The target was a BlaI/MecI/CopY family transcriptional regulator.

Target sequence: MVPLPIVFDPGKEGLEKVLRDYQIEALRVVWANAERGVTSREVWESVKRALEGVKTISRASIINFLNAMCDDGILRYKEETCKGGMRRKYFPALDEEGFKKYIAQTVIESLLRDFPEQTLEAIREALSRHPELADKLRSLI

Starting nanobody, numbered sequentially along the chain: QLQLVESGGGLVQAGGSMRLSCAASRNTSLYVVGWHRQAPGKQRELVAKIALRVTHYADSVKGRFTISRDNTKNTVYLQMNSLKVEDTAVYYCAARGPLGPKDYWGQGTQVTVSS

Predicted complex (target, then binder):
Amino acid sequence: MVPLPIVFDPGKEGLEKVLRDYQIEALRVVWANAERGVTSREVWESVKRALEGVKTISRASIINFLNAMCDDGILRYKEETCKGGMRRKYFPALDEEGFKKYIAQTVIESLLRDFPEQTLEAIREALSRHPELADKLRSLI
Amino acid sequence: QLQLVESGGGLVQAGGSMRLSCAASRNTSLYVVGWHRQAPGKQRELVAKIALRVTHYADSVKGRFTISRDNTKNTVYLQMNSLKVEDTAVYYCAARGPLGPKDYWGQGTQVTVSS
């Protein structure tokens, strides 16, 4: 099994908490093309344009990332015939909101497992500083 | 700490069916859970895996085997249909968590397909 690049960094913002910049761009390309799907070449070309002047990313890095995301159930693929053999088209298995939920569930369940009382207290204290979120949580349970 | 216990193996005639179960000691809904098998004298190979709602199958079992997950019972199943003698192996359940590199393995269950 190929592990996720899974260091959760609370000091990063947004999806950078769990992904590098090129990986975020790759996922966004797949999410934006959910019905049609995209090949690794199409993702690589789009990521290359998005990061032009910042860094260079190999097509191999894109392929490895897309396949790791399929291994973890975040993406899926279909194989299709093309010139020169077979190619993969990649599709979302989770959309962006589903991926954000997956991150939150993973971290929260890990903390609740090992630090149940401390995690509950930390959540209570965090919600005291965010009354709108506290009200929203109350309406959900 | 996660424990995996396989069950459901045994002896079956070629063309028959069998269902393996992998019971986990806690919730594995976010885990990648799979079945591997090792035939005598061969390397262990992936048979099927499920990650969230996405399944993957080895080419040798596509159309004959189905992996499924019941999160209310913390159990992953492998339904094996149209069994062949070459499916004879020890079948292992394995799991990998979303944020950890550690793989967890069961002790295995023997499946023997006779002609």
């Amino acid at each position: 099994m190929v592990p996720l690049p899974i260091v959760f960094d609370p000091g990063k913002e947004g999806l950078e908490k769990v992904l590098r910049d090129y990986q975020i761009e790759a996922l966004r390309v797949v999410w934006a093309n959910a019905e049609r799907g995209v090949t690794s070449r199409e993702v690589w070309e789009s990521v290359k344009r998005a990061l032009e002047g910042v860094k260079t990313i190999s097509r191999a890095s894109i392929i490895n990332f897309l396949n790791a995301m399929c291994d973890d159930g975040i993406l899926r693929y279909k194989e299709e015939t093309c010139k020169g053999g077979m190619r993969r088209k990649y599709f979302p298995a989770l959309d962006e909101e589903g991926f954000k939920k997956y991150i939150a569930q993973t971290v929260i369940e890990s903390l609740l497992r090992d630090f149940p009382e401390q995690t509950l207290e930390a959540i209570r204290e965090a919600l005291s500083r965010h009354p709108e979120l506290a009200d929203k949580l109350r309406s959900l349970i | 700490q996660l424990q995996l216990v396989e069950s459901g193996g045994g002896l079956v005639q070629a063309g028959g069916s069998m269902r393996l179960s992998c019971a986990a000691s806690r919730n594995t809904s976010l885990y990648v859970v799979g079945w591997h098998r090792q035939a005598p004298g061969k390397q262990r190979e992936l048979v099927a895996k499920i990650a969230l709602r996405v399944t993957h199958y080895a080419d040798s079992v596509k159309g004959r085997f189905t992996i499924s997950r019941d999160n209310t019972k913390n159990t992953v199943y492998l339904q094996m249909n149209s069994l062949k003698v070459e499916d004879t192996a020890v079948y292992y359940c394995a799991a990998r968590g979303p944020l950890g590199p550690k793989d967890y393995w069961g002790q295995g269950t023997q499946v023997t397909v006779s002609s």

All structures and binding outcomes here were computed, not measured.

When R26->Y was applied to the binder, predicted binding went up. This CDR1 arginine had rested against target R113, putting two positive charges close together. Tyrosine kept the contact, presumably without the repulsion. The variant became the parent sequence, the design on which new replacements were made and against which they were judged.

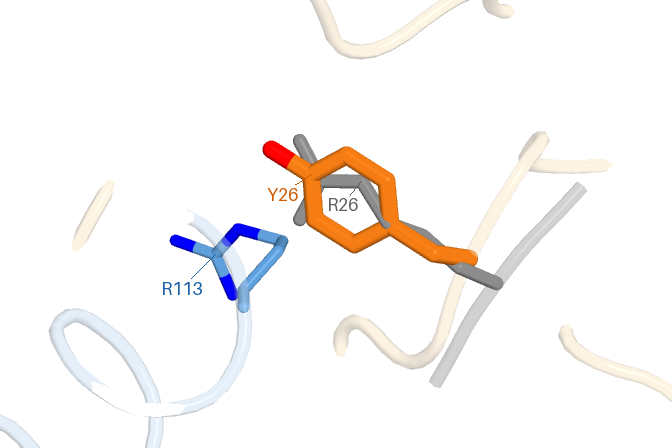
R26->Y beside target R113, with the old side chain gray, the new one orange and the target's residues blue. Each close-up shows one of several predicted models, with close polar atoms joined by dashes; the text counts only contacts that most of the models share.

Per the model, K49->Y probably impaired recognition of the target severely. The CDR2 lysine had formed a salt bridge with target D71, and the variant could not be placed reliably on the target. A neutral ring was apparently no substitute for that charge pair.

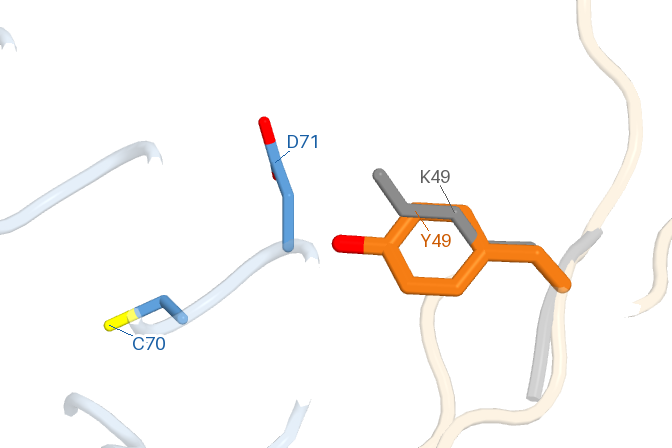
K49->Y laid onto the parent's pose, near target C70 and D71.

The predicted outcome of L30->Y/K49->Y was a large loss of binding. In the parent, L30 of CDR1 lay against target Q105, but again no trustworthy complex emerged. Since K49->Y had done this alone, little could be learned about tyrosine at position 30.

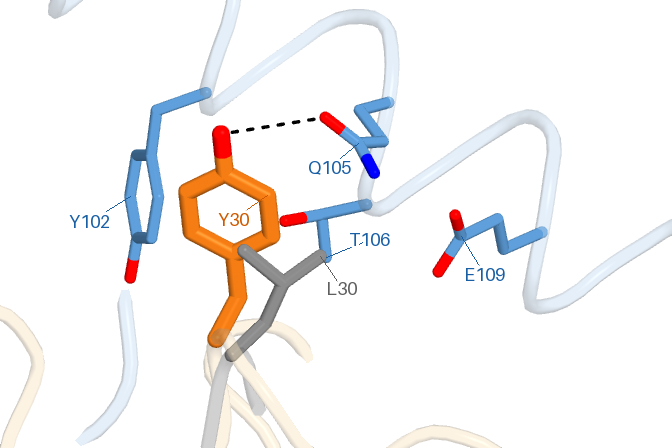
L30->Y near target Y102, Q105, T106 and E109.

With H56->I/P101->W, modelled binding stayed about flat. Position 56 in CDR2 only grazed the target before and after. In CDR3, P101 had leaned on target P5, whereas tryptophan met target T106 and hydrogen-bonded to the backbone of target I6. Binder L99 also gained hydrogen bonds to target I6 and Y102. The added contacts brought no evident benefit, and the parent sequence was retained.

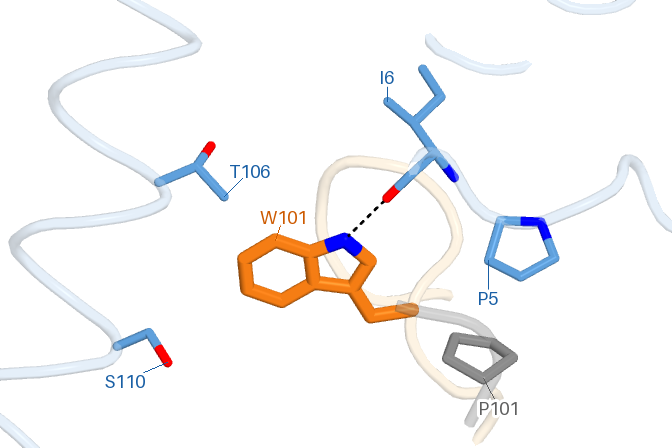
P101->W near target P5, I6, T106 and S110.

According to the model, P98->G/L99->F probably enhanced recognition. In CDR3, leucine had touched target I6 and T106, and phenylalanine additionally reached target F8, V18 and I103. Glycine largely gave up proline's packing against target Y102 and T106. The ring plausibly filled a hydrophobic pocket while glycine gave the loop room, though neither replacement was tested alone. Both entered the parent sequence.

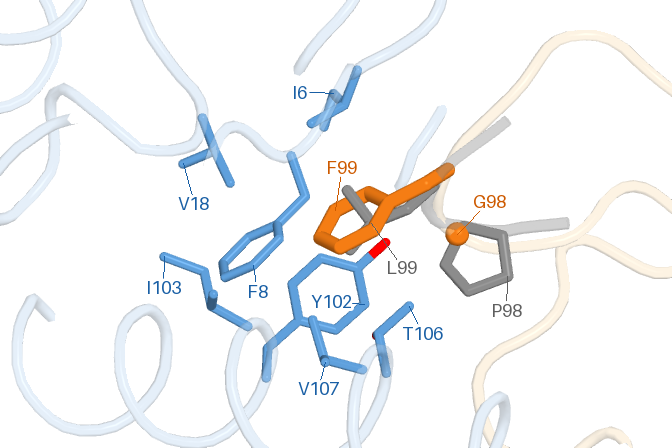
P98->G/L99->F among target I6, F8, V18, Y102, I103 and T106.

The computed result of L30->W was a large loss of binding. Tryptophan kept leucine's contact with target Y102 but traded target Q105 for E109, and binder F99 lost touch with target I103. The bulky ring may have disturbed how CDR3 sat in the pocket.

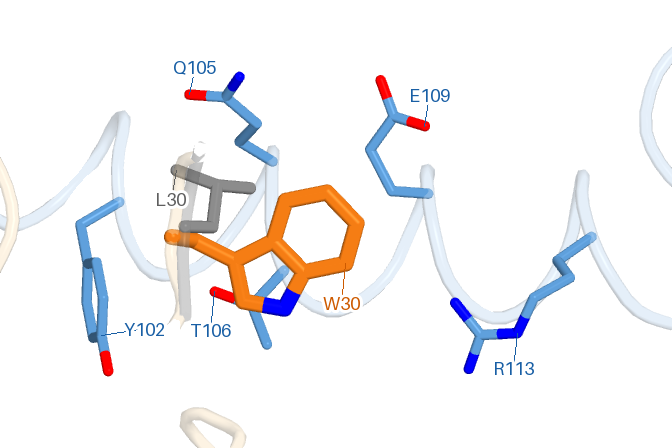
L30->W near target Y102, Q105 and E109.

When P101->G was introduced, predicted binding rose. Proline's contact with target P5 vanished, and glycine found no lasting partner. Binder F99 gained target Y102 but lost target F8, while binder G100 lost a backbone hydrogen bond to target I6. These contacts did not readily explain the gain, although a more flexible loop may have settled better. This variant became the parent sequence.

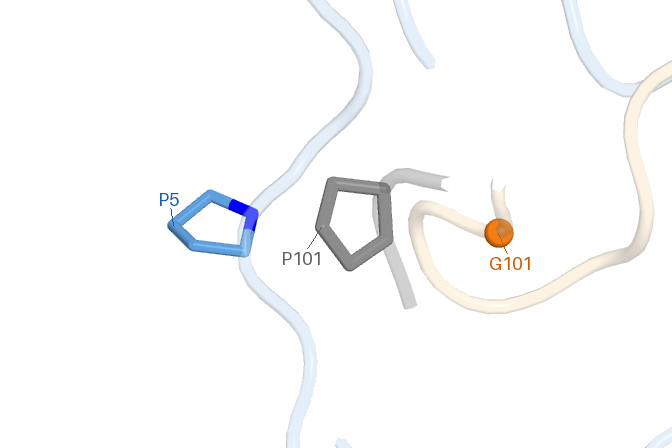
P101->G beside target P5.

Per the model, G98->L probably weakened recognition greatly. Glycine had merely brushed target Y102, whereas leucine pressed against target I6, D72 and Y102. Meanwhile binder F99 lost target I103, suggesting that the new packing came at the expense of the neighboring ring's fit.

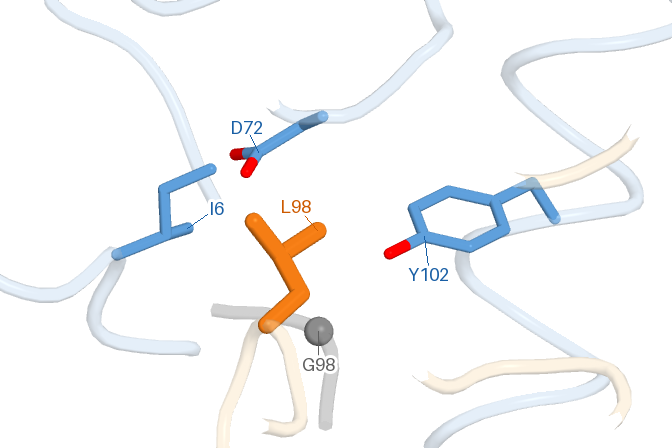
G98->L near target I6, D72 and Y102.

The expected outcome of V32->R/R96->N was a loss of binding. R96 in CDR3 had formed a salt bridge with target D72, and asparagine held no stable contact. In CDR1, where valine had hardly reached the target, the new arginine made its own bridge to target D72, plus hydrogen bonds to that residue's backbone and to target Y102. Supplying the charge from another loop apparently did not fully compensate.

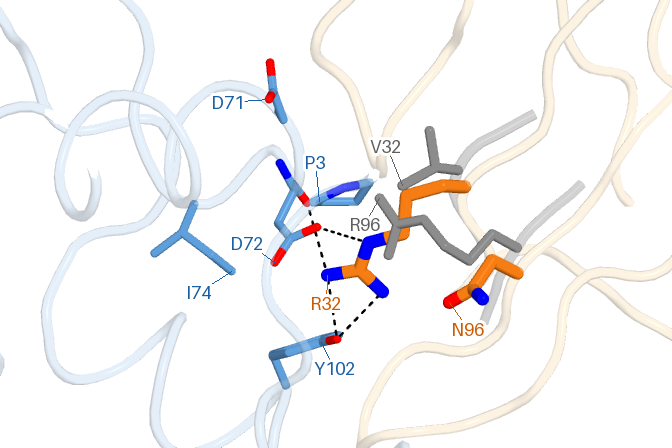
V32->R/R96->N near target D71, D72 and Y102.

With F99->N in the binder, predicted binding fell steeply. Phenylalanine had nestled among target I6, V18, Y102, I103 and T106, of which asparagine retained only I6. Binder L30 picked up target T106, but a small polar amide at position 99 seemed a poor match for the mostly nonpolar pocket.

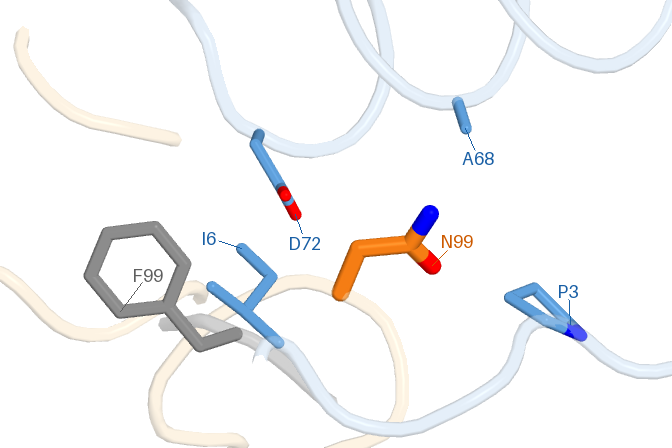
F99->N with the parent laid onto the new pose, near target P3, I6, A68 and D72.

The model indicated that L30->I/G98->T probably impaired recognition badly. Isoleucine kept target Q105 but exchanged target Y102 for T106, and threonine, like glycine, only skimmed the surface. Both new side chains branch close to the backbone and may have constrained their loops, but their effects could not be separated.

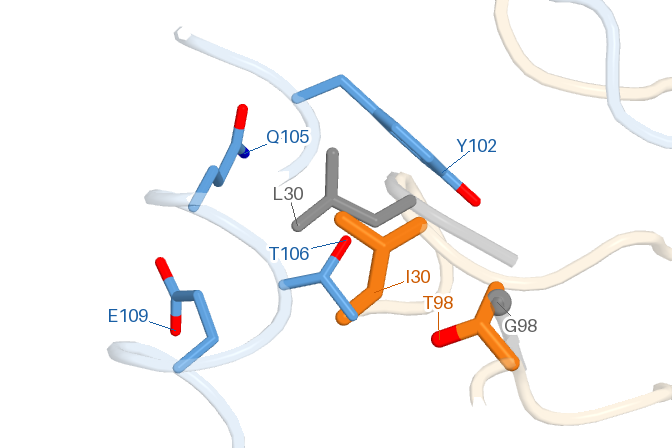
L30->I/G98->T near target Y102, Q105, T106 and E109.

The outcome of R96->H was a large loss of predicted binding. The salt bridge to target D72 gave way to a contact with target P3. Histidine, shorter than arginine and mostly uncharged at neutral pH, was probably unable to serve the aspartate in the same way.

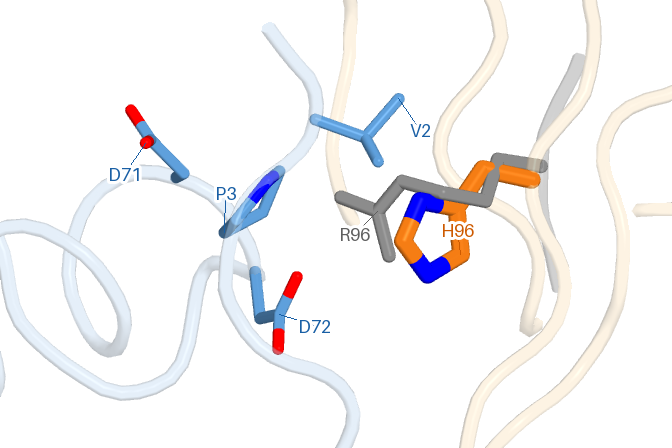
R96->H near target V2, P3, D71 and D72.

When Y26->S was applied, modelled binding dropped sharply. Tyrosine had lain against target R113, and the serine variant had no dependable placement. Serine is also neutral, so avoiding repulsion seemed insufficient here. The broad face of the ring, well suited to lying along an arginine, likely mattered too.

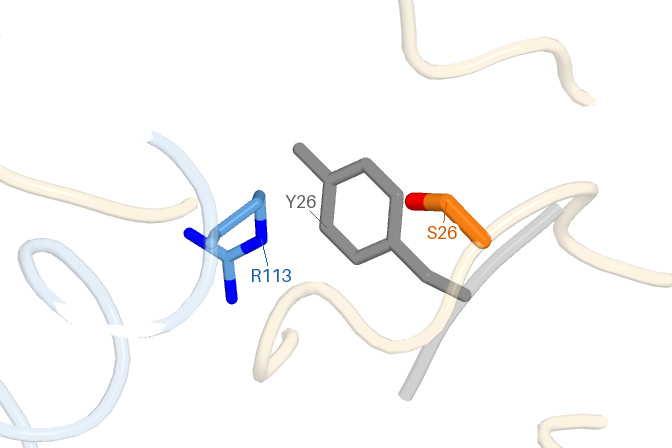
Y26->S laid onto the parent's pose, beside target R113.

Per the model, R96->Q probably did severe harm to recognition. Glutamine can donate hydrogen bonds but cannot reproduce arginine's salt bridge to target D72, and the arrangement of the complex became uncertain. Together with the asparagine and histidine variants, this pointed to a need for positive charge at binder position 96.

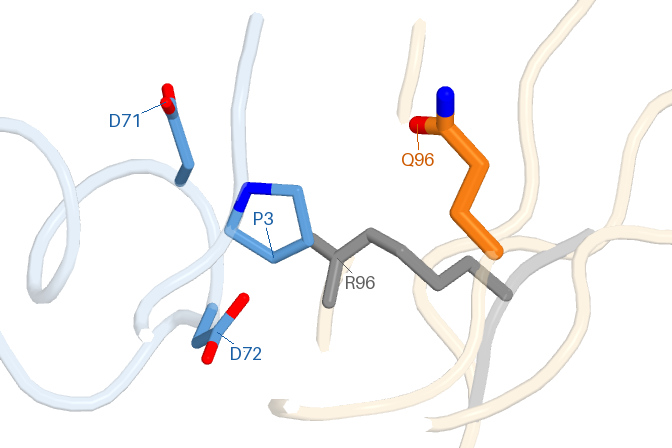
R96->Q laid onto the parent's pose, near target P3, D71 and D72.

The computed outcome of N27->D/L30->N was a loss of binding. In CDR1, N27 had lightly touched target R113, whereas aspartate sat near the similarly negative target E109. Asparagine at position 30 kept target Y102 but lost target Q105, and binder F99 parted from target Y102. Repulsion, reduced packing or both could have been responsible.

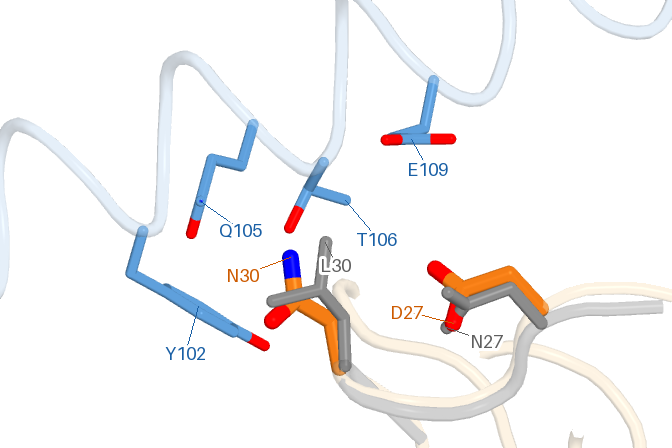
N27->D/L30->N near target Y102, Q105, T106 and E109.

When F99->W was made, predicted binding stayed roughly level. Tryptophan kept the contacts with target I6, V18, Y102, I103 and T106 and added a hydrogen bond to target Y102. The pocket seemed to accept either aromatic side chain, and the parent sequence kept phenylalanine.

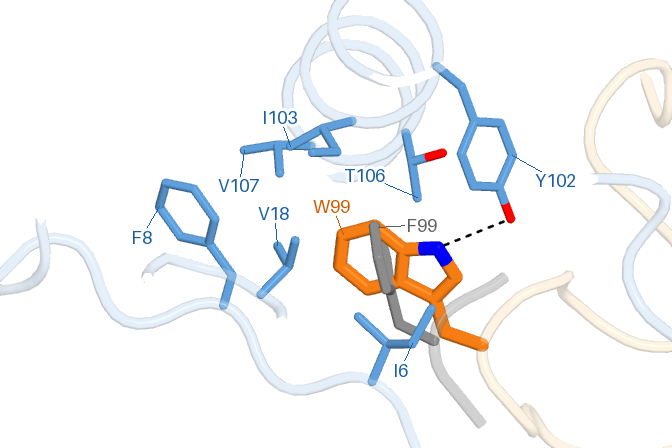
F99->W among target I6, V18, Y102, I103 and T106.

By the model's account, G98->L/F99->R probably impaired recognition drastically. No convincing complex remained from which to read contacts. Exchanging the pocket-filling ring for a charge was plausibly costly, but G98->L alone had already been very damaging, so arginine's share was unknown.

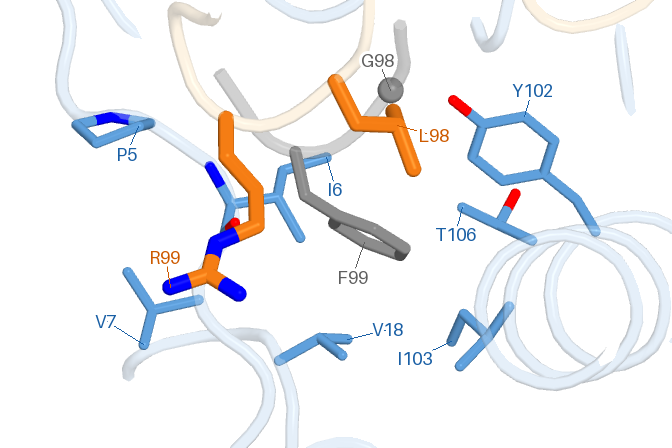
G98->L/F99->R near target I6, V18, Y102, I103 and T106.

The predicted result of V54->S was a large loss of binding. The CDR2 valine had covered target G73, while serine made no persistent contact. Binder A51 lost target D72 and binder F99 lost target Y102, as binder V32 and R53 gained target D72 and L94, respectively. A nonpolar contact over the glycine may therefore have helped position the wider interface.

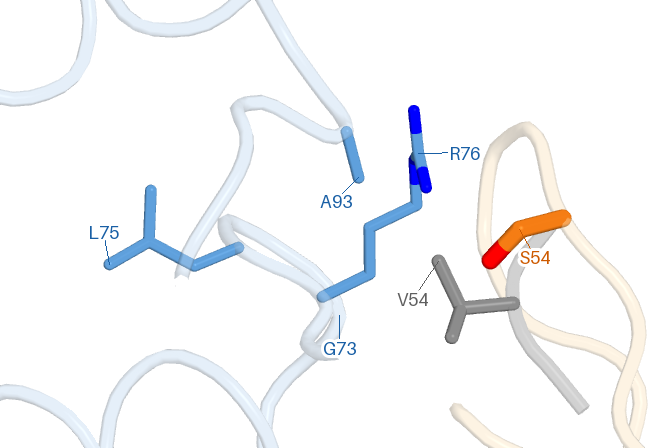
V54->S near target G73, L75, R76 and A93.

The best design overall carried R26->Y/P98->G/L99->F/P101->G. It was predicted to bind far better than the starting nanobody, with moderate confidence in the modelled interface.

Final sequence: QLQLVESGGGLVQAGGSMRLSCAASYNTSLYVVGWHRQAPGKQRELVAKIALRVTHYADSVKGRFTISRDNTKNTVYLQMNSLKVEDTAVYYCAARGGFGGKDYWGQGTQVTVSS

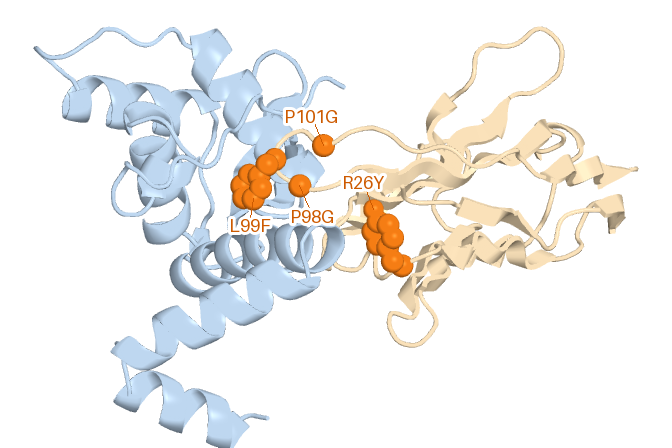
The whole final complex, with the target pale blue, the binder pale orange and the side chains that differ from the start as orange spheres.

For this target, the predictions favored a large aromatic residue, phenylalanine or tryptophan, at binder position 99, set among target I6, V18, Y102, I103 and T106, with glycines nearby at binder positions 98 and 101. They also favored positive charges opposite the target's aspartates, binder K49 with target D71 and binder R96 with target D72, and a neutral ring at binder position 26 against target R113. Modest nonpolar side chains completed the interface: binder L30 on target Y102 and Q105, and binder V54 on target G73. Binder A51 on target D72 and binder L52 on target L94 and Y102 also made contact, but were never varied.

The changes to avoid, on these predictions, were removing either salt bridge, placing small polar residues at binder positions 26, 54 or 99, and adding bulk at positions 30 or 98. Like charges near target R113, and possibly near target E109, also looked unfavorable. Extra contacts alone did not reliably improve predicted binding, particularly when they came with a looser fit of the binder's ring at position 99.